Side-chain swaps in a nanobody directed at Ruminococcus Immunity protein 41

The chosen site on Immunity protein 41 from Ruminococcus mixes acidic side chains with aromatic and aliphatic ones across helices and loops. A binder must cover the nonpolar surface while accommodating charges that are costly to remove from water. All structures and outcomes described here came from a prediction model, and real binding may differ.

Target sequence, possibly a single domain: MDIEEAKLILSDNFNVKGNTLIGIMHEYSRFPKVEFWQAYESIECLAKNKIFSRELAEQVSYCYHNFLKGCLYHFAGGDEYSLDDMPDNFDAYIERLEYIQLYFFRGFDKELDDDMFELERYG

Starting nanobody: QVQLVESGGGLVQAGGSLRLSCGASGTTFALTVMGWYRQASGKQRELVASISIYGRTNYADSVKGRFTISRDNAKNTVYLQMNSLKPEDTAVYYCKALDLGGTVIKSYWGQGTQVTVSS

Co-folded model of the target and the binder:
Amino acid sequence: MDIEEAKLILSDNFNVKGNTLIGIMHEYSRFPKVEFWQAYESIECLAKNKIFSRELAEQVSYCYHNFLKGCLYHFAGGDEYSLDDMPDNFDAYIERLEYIQLYFFRGFDKELDDDMFELERYG
Amino acid sequence: QVQLVESGGGLVQAGGSLRLSCGASGTTFALTVMGWYRQASGKQRELVASISIYGRTNYADSVKGRFTISRDNAKNTVYLQMNSLKPEDTAVYYCKALDLGGTVIKSYWGQGTQVTVSS
């Protein structure tokens, strides 16, 4: 994934387009593993290349906060809102997205070691 | 500066138990992901277990049900309880810290402690 692809993914997600993580959770009430990893990898791409702006920071923060809210609304009582395909280990996804958001804000010297985390990408 | 000090390695008979400890300093330990890796002679280093800042654990398939990772944030220490040890568990065990509390996210390694399981 190159930088322009990463920016497009984040911008489309911020605009709730139907092929994005937040777009699918919002419009189709489904936990979209593929689009989760596309959003994750777009943030990772920006972090690795040390690309930061206030606009991108808003889009990265939006991604995390609305992913978290979607998961929370799934468990909220009284509503018929639920996400299809919610994994038992959804909290691992929340932690993983939080970590890559921190890398975007702070930077890092080396690629994350994926084996330290439970999740397999696109798995 | 970050320092990781491992202890608890040694020689043990098959079927026995050991408890490894790793004391961390120079990090905000509550914001540090901790892991244990091992490297047997002639092999690549592999993850054994990890524990997130929220206590979520992950284990290699070869140790599930026998090893338990835990953390004590008050003592800045991570533990690996190793039960039902097998000769195949013989390796140098390394503590790894992923410090999410710093101004730049970095990882650090301990020096390693030898575990030898005799048949």

Residues are numbered sequentially along each chain, without an antibody numbering scheme. Swaps always refer to the binder, and each trial was compared with the parent, the best design up to that point.

Trial 1 made Y54N+R56Q in CDR2. Y54 had hydrogen-bonded to target E98 and lain against E95, while R56 formed salt bridges with target D91 and E118. Predicted binding was greatly reduced, and the starting design remained the parent. N54 hydrogen-bonded to target E95 and Q56 touched A92 and E95, but these neutral amides probably could not replace the aromatic surface and charge pairing.

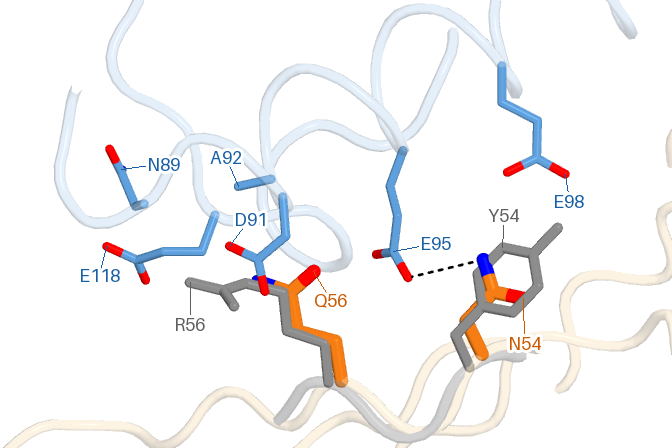
Y54N+R56Q near target D91, E95, E98 and E118, with old side chains gray, new ones orange and target residues blue. Throughout, dashed lines are the polar contacts of just the one model drawn; the text counts only contacts that most of the models share.

Trial 2 made K96L+V104I in CDR3, where K96 paired with target D113 and V104 rested on target F108. The predicted effect was positive, and this design became the parent. L96 kept contact with target M116 but lost the salt bridge, and framework Y37 moved its hydrogen bond from target D115 to D113. I104 only grazed the target, so the contacts did not readily explain the gain.

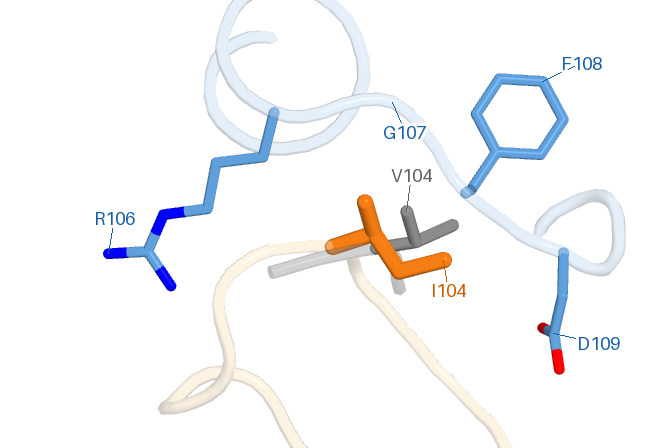
V104I beside target R106, G107 and F108.

Trial 3 combined V33I in CDR1 with I104D. V33 lay against target Y99, and I104 skimmed target R106, G107 and F108. Predicted binding was weaker, and both swaps were dropped. I33 reached target M116 as well as Y99, whereas D104 only brushed R106 and binder K106 lost contact with target D109. An added acid near D109 may have been unfavorable.

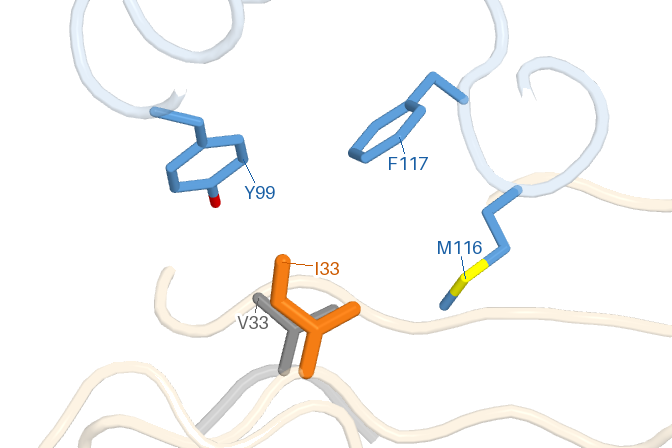
V33I among target Y99, M116 and F117.

Trial 4 made I105V+K106D in CDR3. I105 sat against target L102, Y103 and F108 and made backbone hydrogen bonds to G107 and D109, while K106 touched target D109. The pair was predicted to be severely damaging and was discarded. The model could not place this binder reliably, leaving no contacts to interpret.

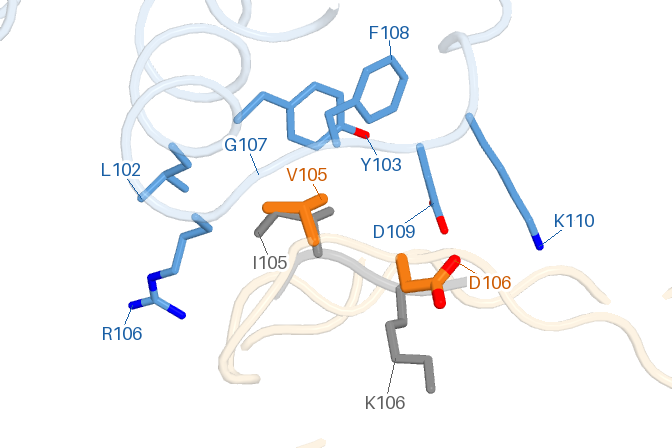
I105V+K106D near target L102, Y103, F108 and D109.

Trial 5 made L100E+G101T in CDR3. L100 touched target Y99 and bonded through its backbone to target R106, which G101 grazed. The swaps were expected to reduce affinity sharply and were not kept. E100 retained the backbone bond and added a hydrogen bond to target Y99, while T101 found no stable partner. Desolvating a carboxylate or losing glycine's flexibility may have outweighed the new bond.

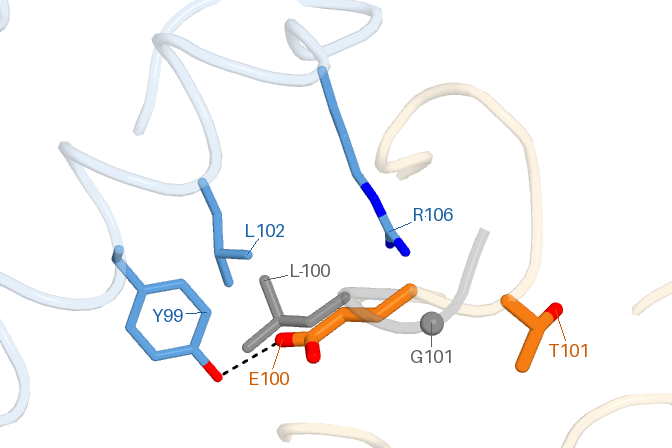
L100E+G101T beside target Y99, L102 and R106.

Trial 6 made R56H+N58W in CDR2. R56 paired with target D91 and E118, and N58 hydrogen-bonded to the target backbone at D115 and F117. The predicted effect was negative, so the parent stood. H56 hydrogen-bonded to target D91 and E95, and W58 lay against D115 and F117. Losing the salt bridges and backbone bonds plausibly cost more than these contacts returned.

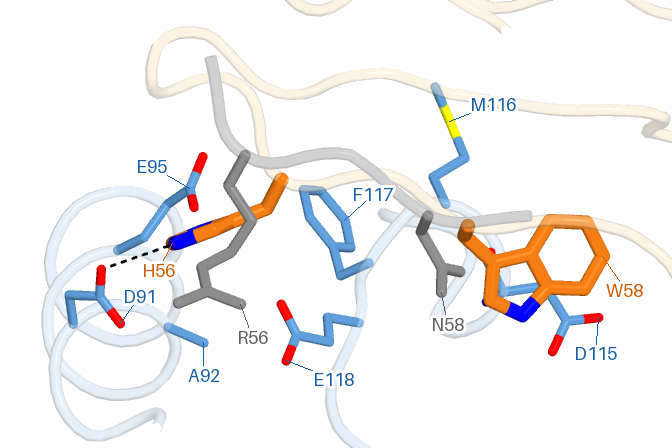
R56H+N58W near target D91, E95, F117 and E118.

Trial 7 paired I53M in CDR2 with I104D. I53 had only brushed target Y99, and I104 the target stretch from R106 to F108. Predicted binding was much weaker, and the variant was set aside. Both new side chains made only marginal contact, and binder K106 again lost target D109, adding to suspicion of the aspartate.

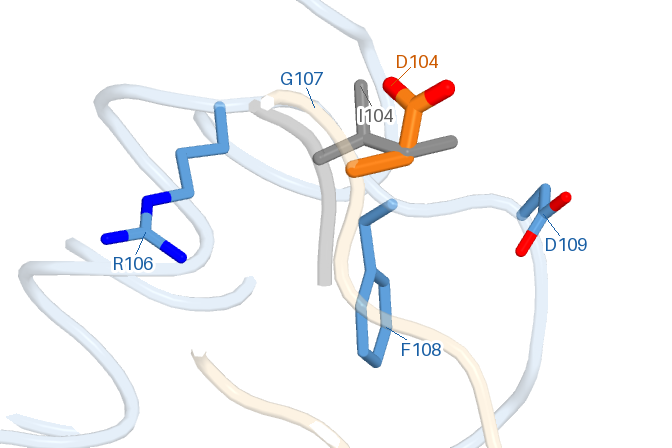
I104D beside target R106, F108 and D109.

Trial 8 made S50K+L100P+I105R. S50 in CDR2 hydrogen-bonded to the backbone of target M116, L100 touched target Y99 and R106, and I105 lay against target L102, Y103 and F108. The set was predicted to be highly damaging and was rejected. No dependable complex emerged. Long charged side chains at packed positions could have been responsible, as could proline's constraint on the loop.

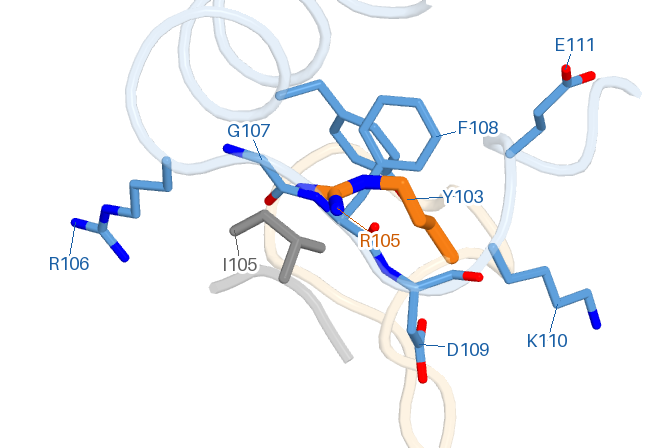
I105R, laid onto the parent's pose, near target Y103, R106 and F108.

Trial 9 made V33S+R56W, replacing the valine against target Y99 and the arginine paired with target D91 and E118. Predicted binding was reduced, and the parent was retained. S33 hydrogen-bonded to target Y99, and W56 rested on D91 and E95 without salt bridges. Every replacement of R56 had accompanied a setback, suggesting that its charge mattered, although it was never changed alone.

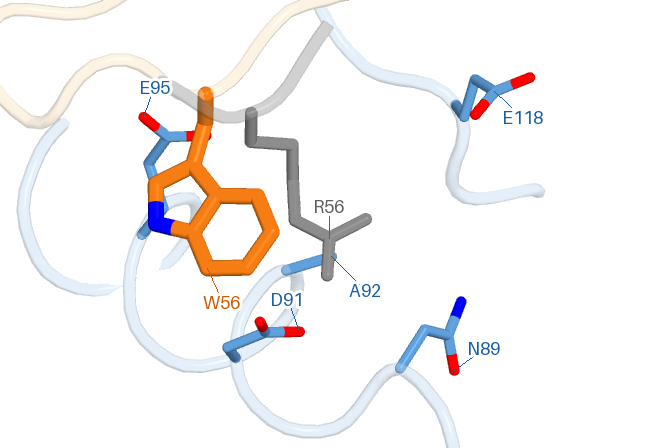
R56W among target D91, E95 and E118.

Trial 10 made L96K+I104D. L96 touched target M116, and I104 lightly met target R106, G107 and F108. The predicted effect was strongly negative, and neither swap was adopted. K96 regained its salt bridge with target D113, but D104 held no consistent contact. As the swap common to three unfavorable trials, I104D was the likelier cause.

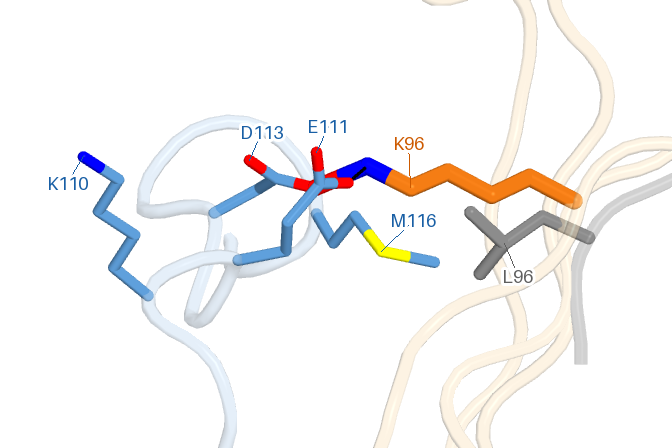
L96K near target D113 and M116.

Trial 11 made L96K+L100F, changing the leucines that lay against target M116 and Y99, respectively. The pair was expected to enhance affinity and gave the new parent. K96 paired with target D113, and binder Y37 returned to target D115. F100 kept the backbone bond to target R106 while spreading across Y99, L102, Y103 and F117. The ring probably filled this nonpolar patch better than leucine, though the restored salt bridge may also have contributed.

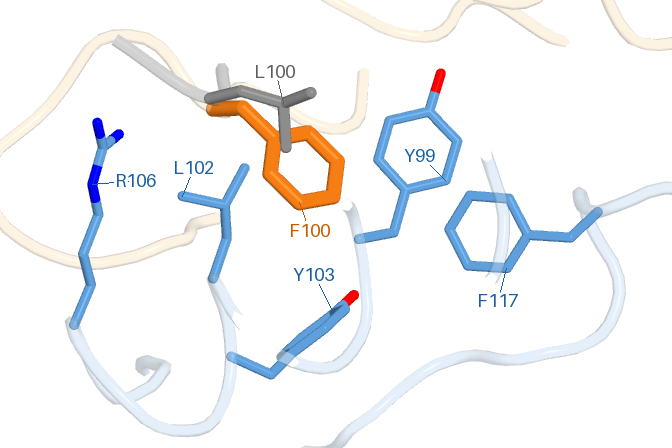
L100F among target Y99, L102, Y103 and F117.

Trial 12 combined G35V in CDR1 with N58F. G35 scarcely reached target M116, and N58 now touched target E118. Predicted binding was essentially unchanged, so the parent stayed. V35 met target M116, and F58 covered M116, F117 and E118. However, binder V33 and K96 lost target M116, and binder L98 lost target F117, perhaps offsetting the added packing.

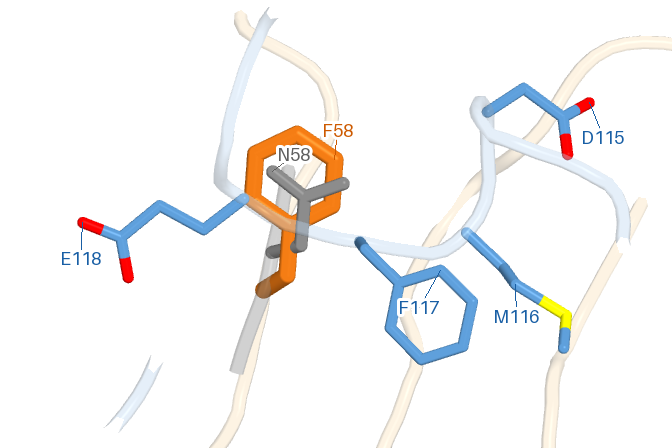
N58F beside target M116, F117 and E118.

Trial 13 made V33I+G35V+N58F. In the parent, V33 touched target Y99 and M116, G35 grazed M116, and N58 met E118. Predicted binding was improved, and all three swaps were carried forward. V35 and F58 packed as in trial 12, while I33 contacted target Y99 and F117. V33I alone separated these two trials, so it appeared helpful in this background, probably because its extra carbon reached target F117.

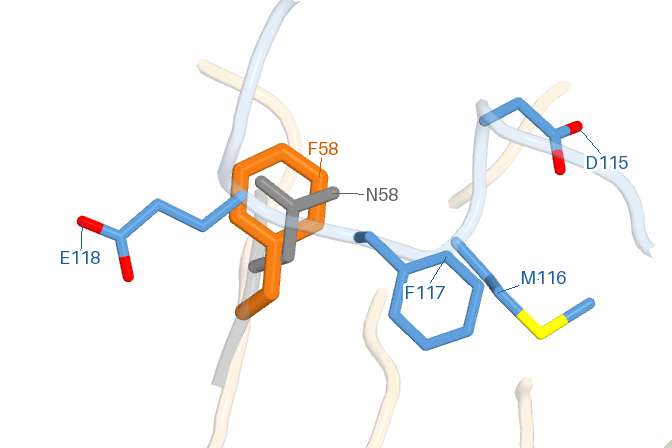
N58F, accompanied by V33I+G35V, near target D115, M116, F117 and E118.

Trial 14 made G102E+I105S in CDR3. The G102 backbone bonded to target R106, and I105 joined side-chain packing on target L102, Y103 and F108 with backbone bonds to G107 and D109. Predicted binding was far weaker, and the swaps were discarded. E102 kept its backbone bond, but S105 retained only contact with target F108. Serine was probably too small and polar to anchor the loop.

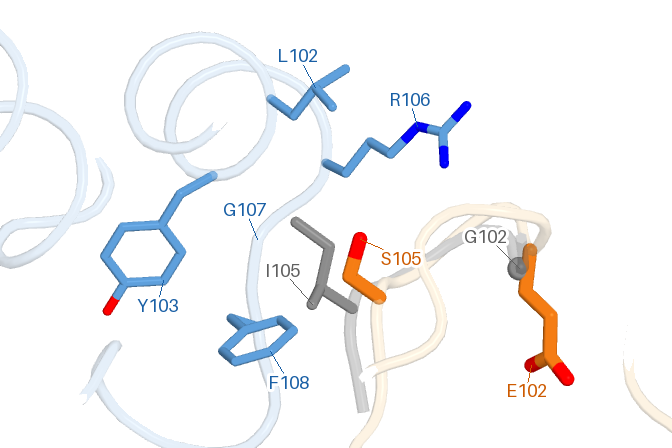
G102E+I105S near target L102, Y103, R106 and F108.

Trial 15 made I105T+S107N. I105 occupied the patch formed by target L102, Y103 and F108, and the S107 backbone bonded to target D109. The pair was expected to reduce affinity greatly and was not kept. N107 added a hydrogen bond to target D109 and touched K110. T105 preserved the backbone bonds but lost target L102 and Y103, suggesting that hydrogen bonding could not replace nonpolar packing here.

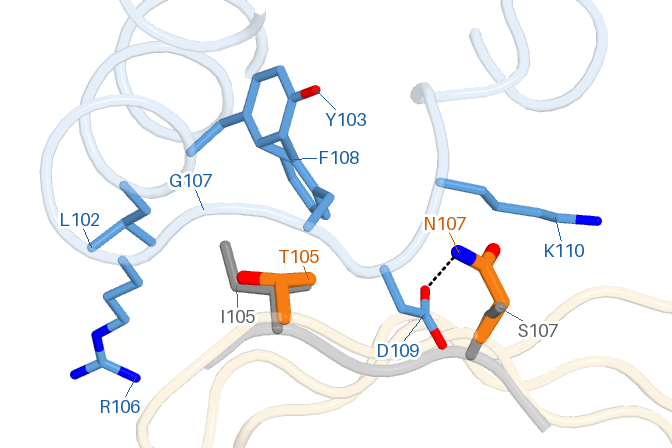
I105T+S107N beside target L102, Y103, F108 and D109.

Trial 16 made V35S+F58N+L98Q. V35 and F58 both lay against target M116, F58 also covered F117 and E118, and L98 in CDR3 skimmed target Y103, L112 and M116. The predicted effect was heavily negative, and the parent stood. N58 hydrogen-bonded to the target backbone and Q98 to target Y103, while S35 hardly reached M116 and binder I33 lost target F117. Together, the polar swaps probably dismantled the hydrophobic cluster.

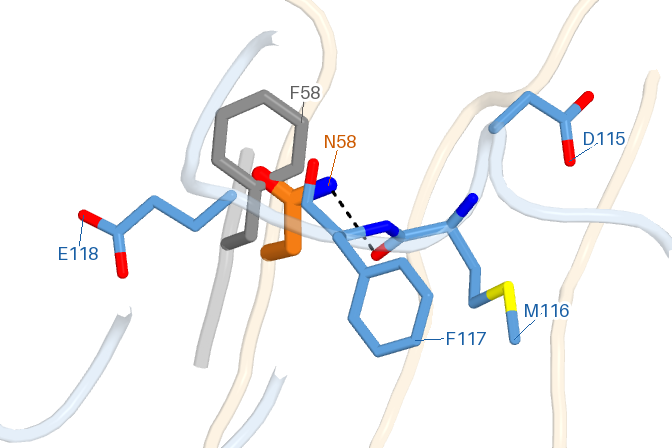
F58N near target M116, F117 and E118.

Trial 17 applied I105V+K106D to the current parent, where I105 still touched target L102, Y103 and F108, and K106 touched target D109. Predicted binding was again greatly reduced, and the pair was rejected. This time the binder could be placed. V105 kept the backbone bonds and target Y103 but lost L102 and F108, while D106 sat close to target D109. Poorer packing and charge repulsion probably both contributed.

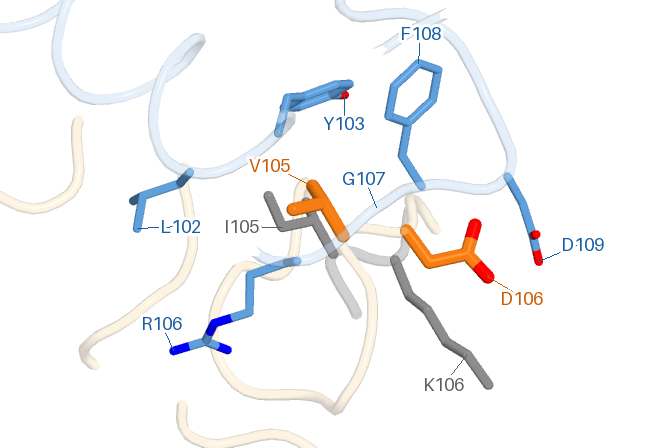
I105V+K106D beside target L102, Y103, F108 and D109.

The best design overall came from trial 13 and differed from the start by V33I+G35V+N58F+L100F+V104I. Its interface was modelled with confidence, and its predicted binding was much stronger than that of the starting nanobody.

Final nanobody: QVQLVESGGGLVQAGGSLRLSCGASGTTFALTIMVWYRQASGKQRELVASISIYGRTFYADSVKGRFTISRDNAKNTVYLQMNSLKPEDTAVYYCKALDFGGTIIKSYWGQGTQVTVSS

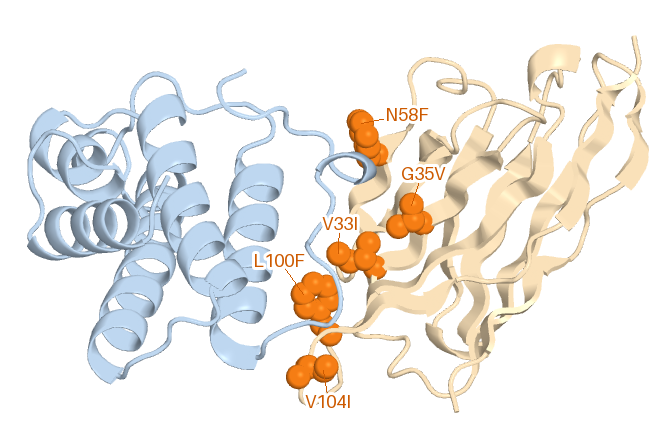
The final complex, with the target pale blue, the binder pale orange and side chains that differ from the start as orange spheres.

The predictions favored nonpolar side chains over the target's hydrophobic surface. Binder F100 and I105 covered target Y99, L102, Y103 and F108, with I105 also pairing with the target backbone, while binder I33, V35 and F58 together enclosed target M116 and F117. Around these, the target's acids were met by cations and hydrogen-bond donors: binder R56 at D91 and E118, Y54 at E98, Y37 at D115, K106 at D109, and K96 at D113, although leucine was also workable at 96. Because swaps were made in groups, individual assignments remain inferences. The predictions argued against shrinking or charging binder position 105, placing acids at 100, 104 or 106, removing R56, and trading nonpolar packing for extra hydrogen bonds.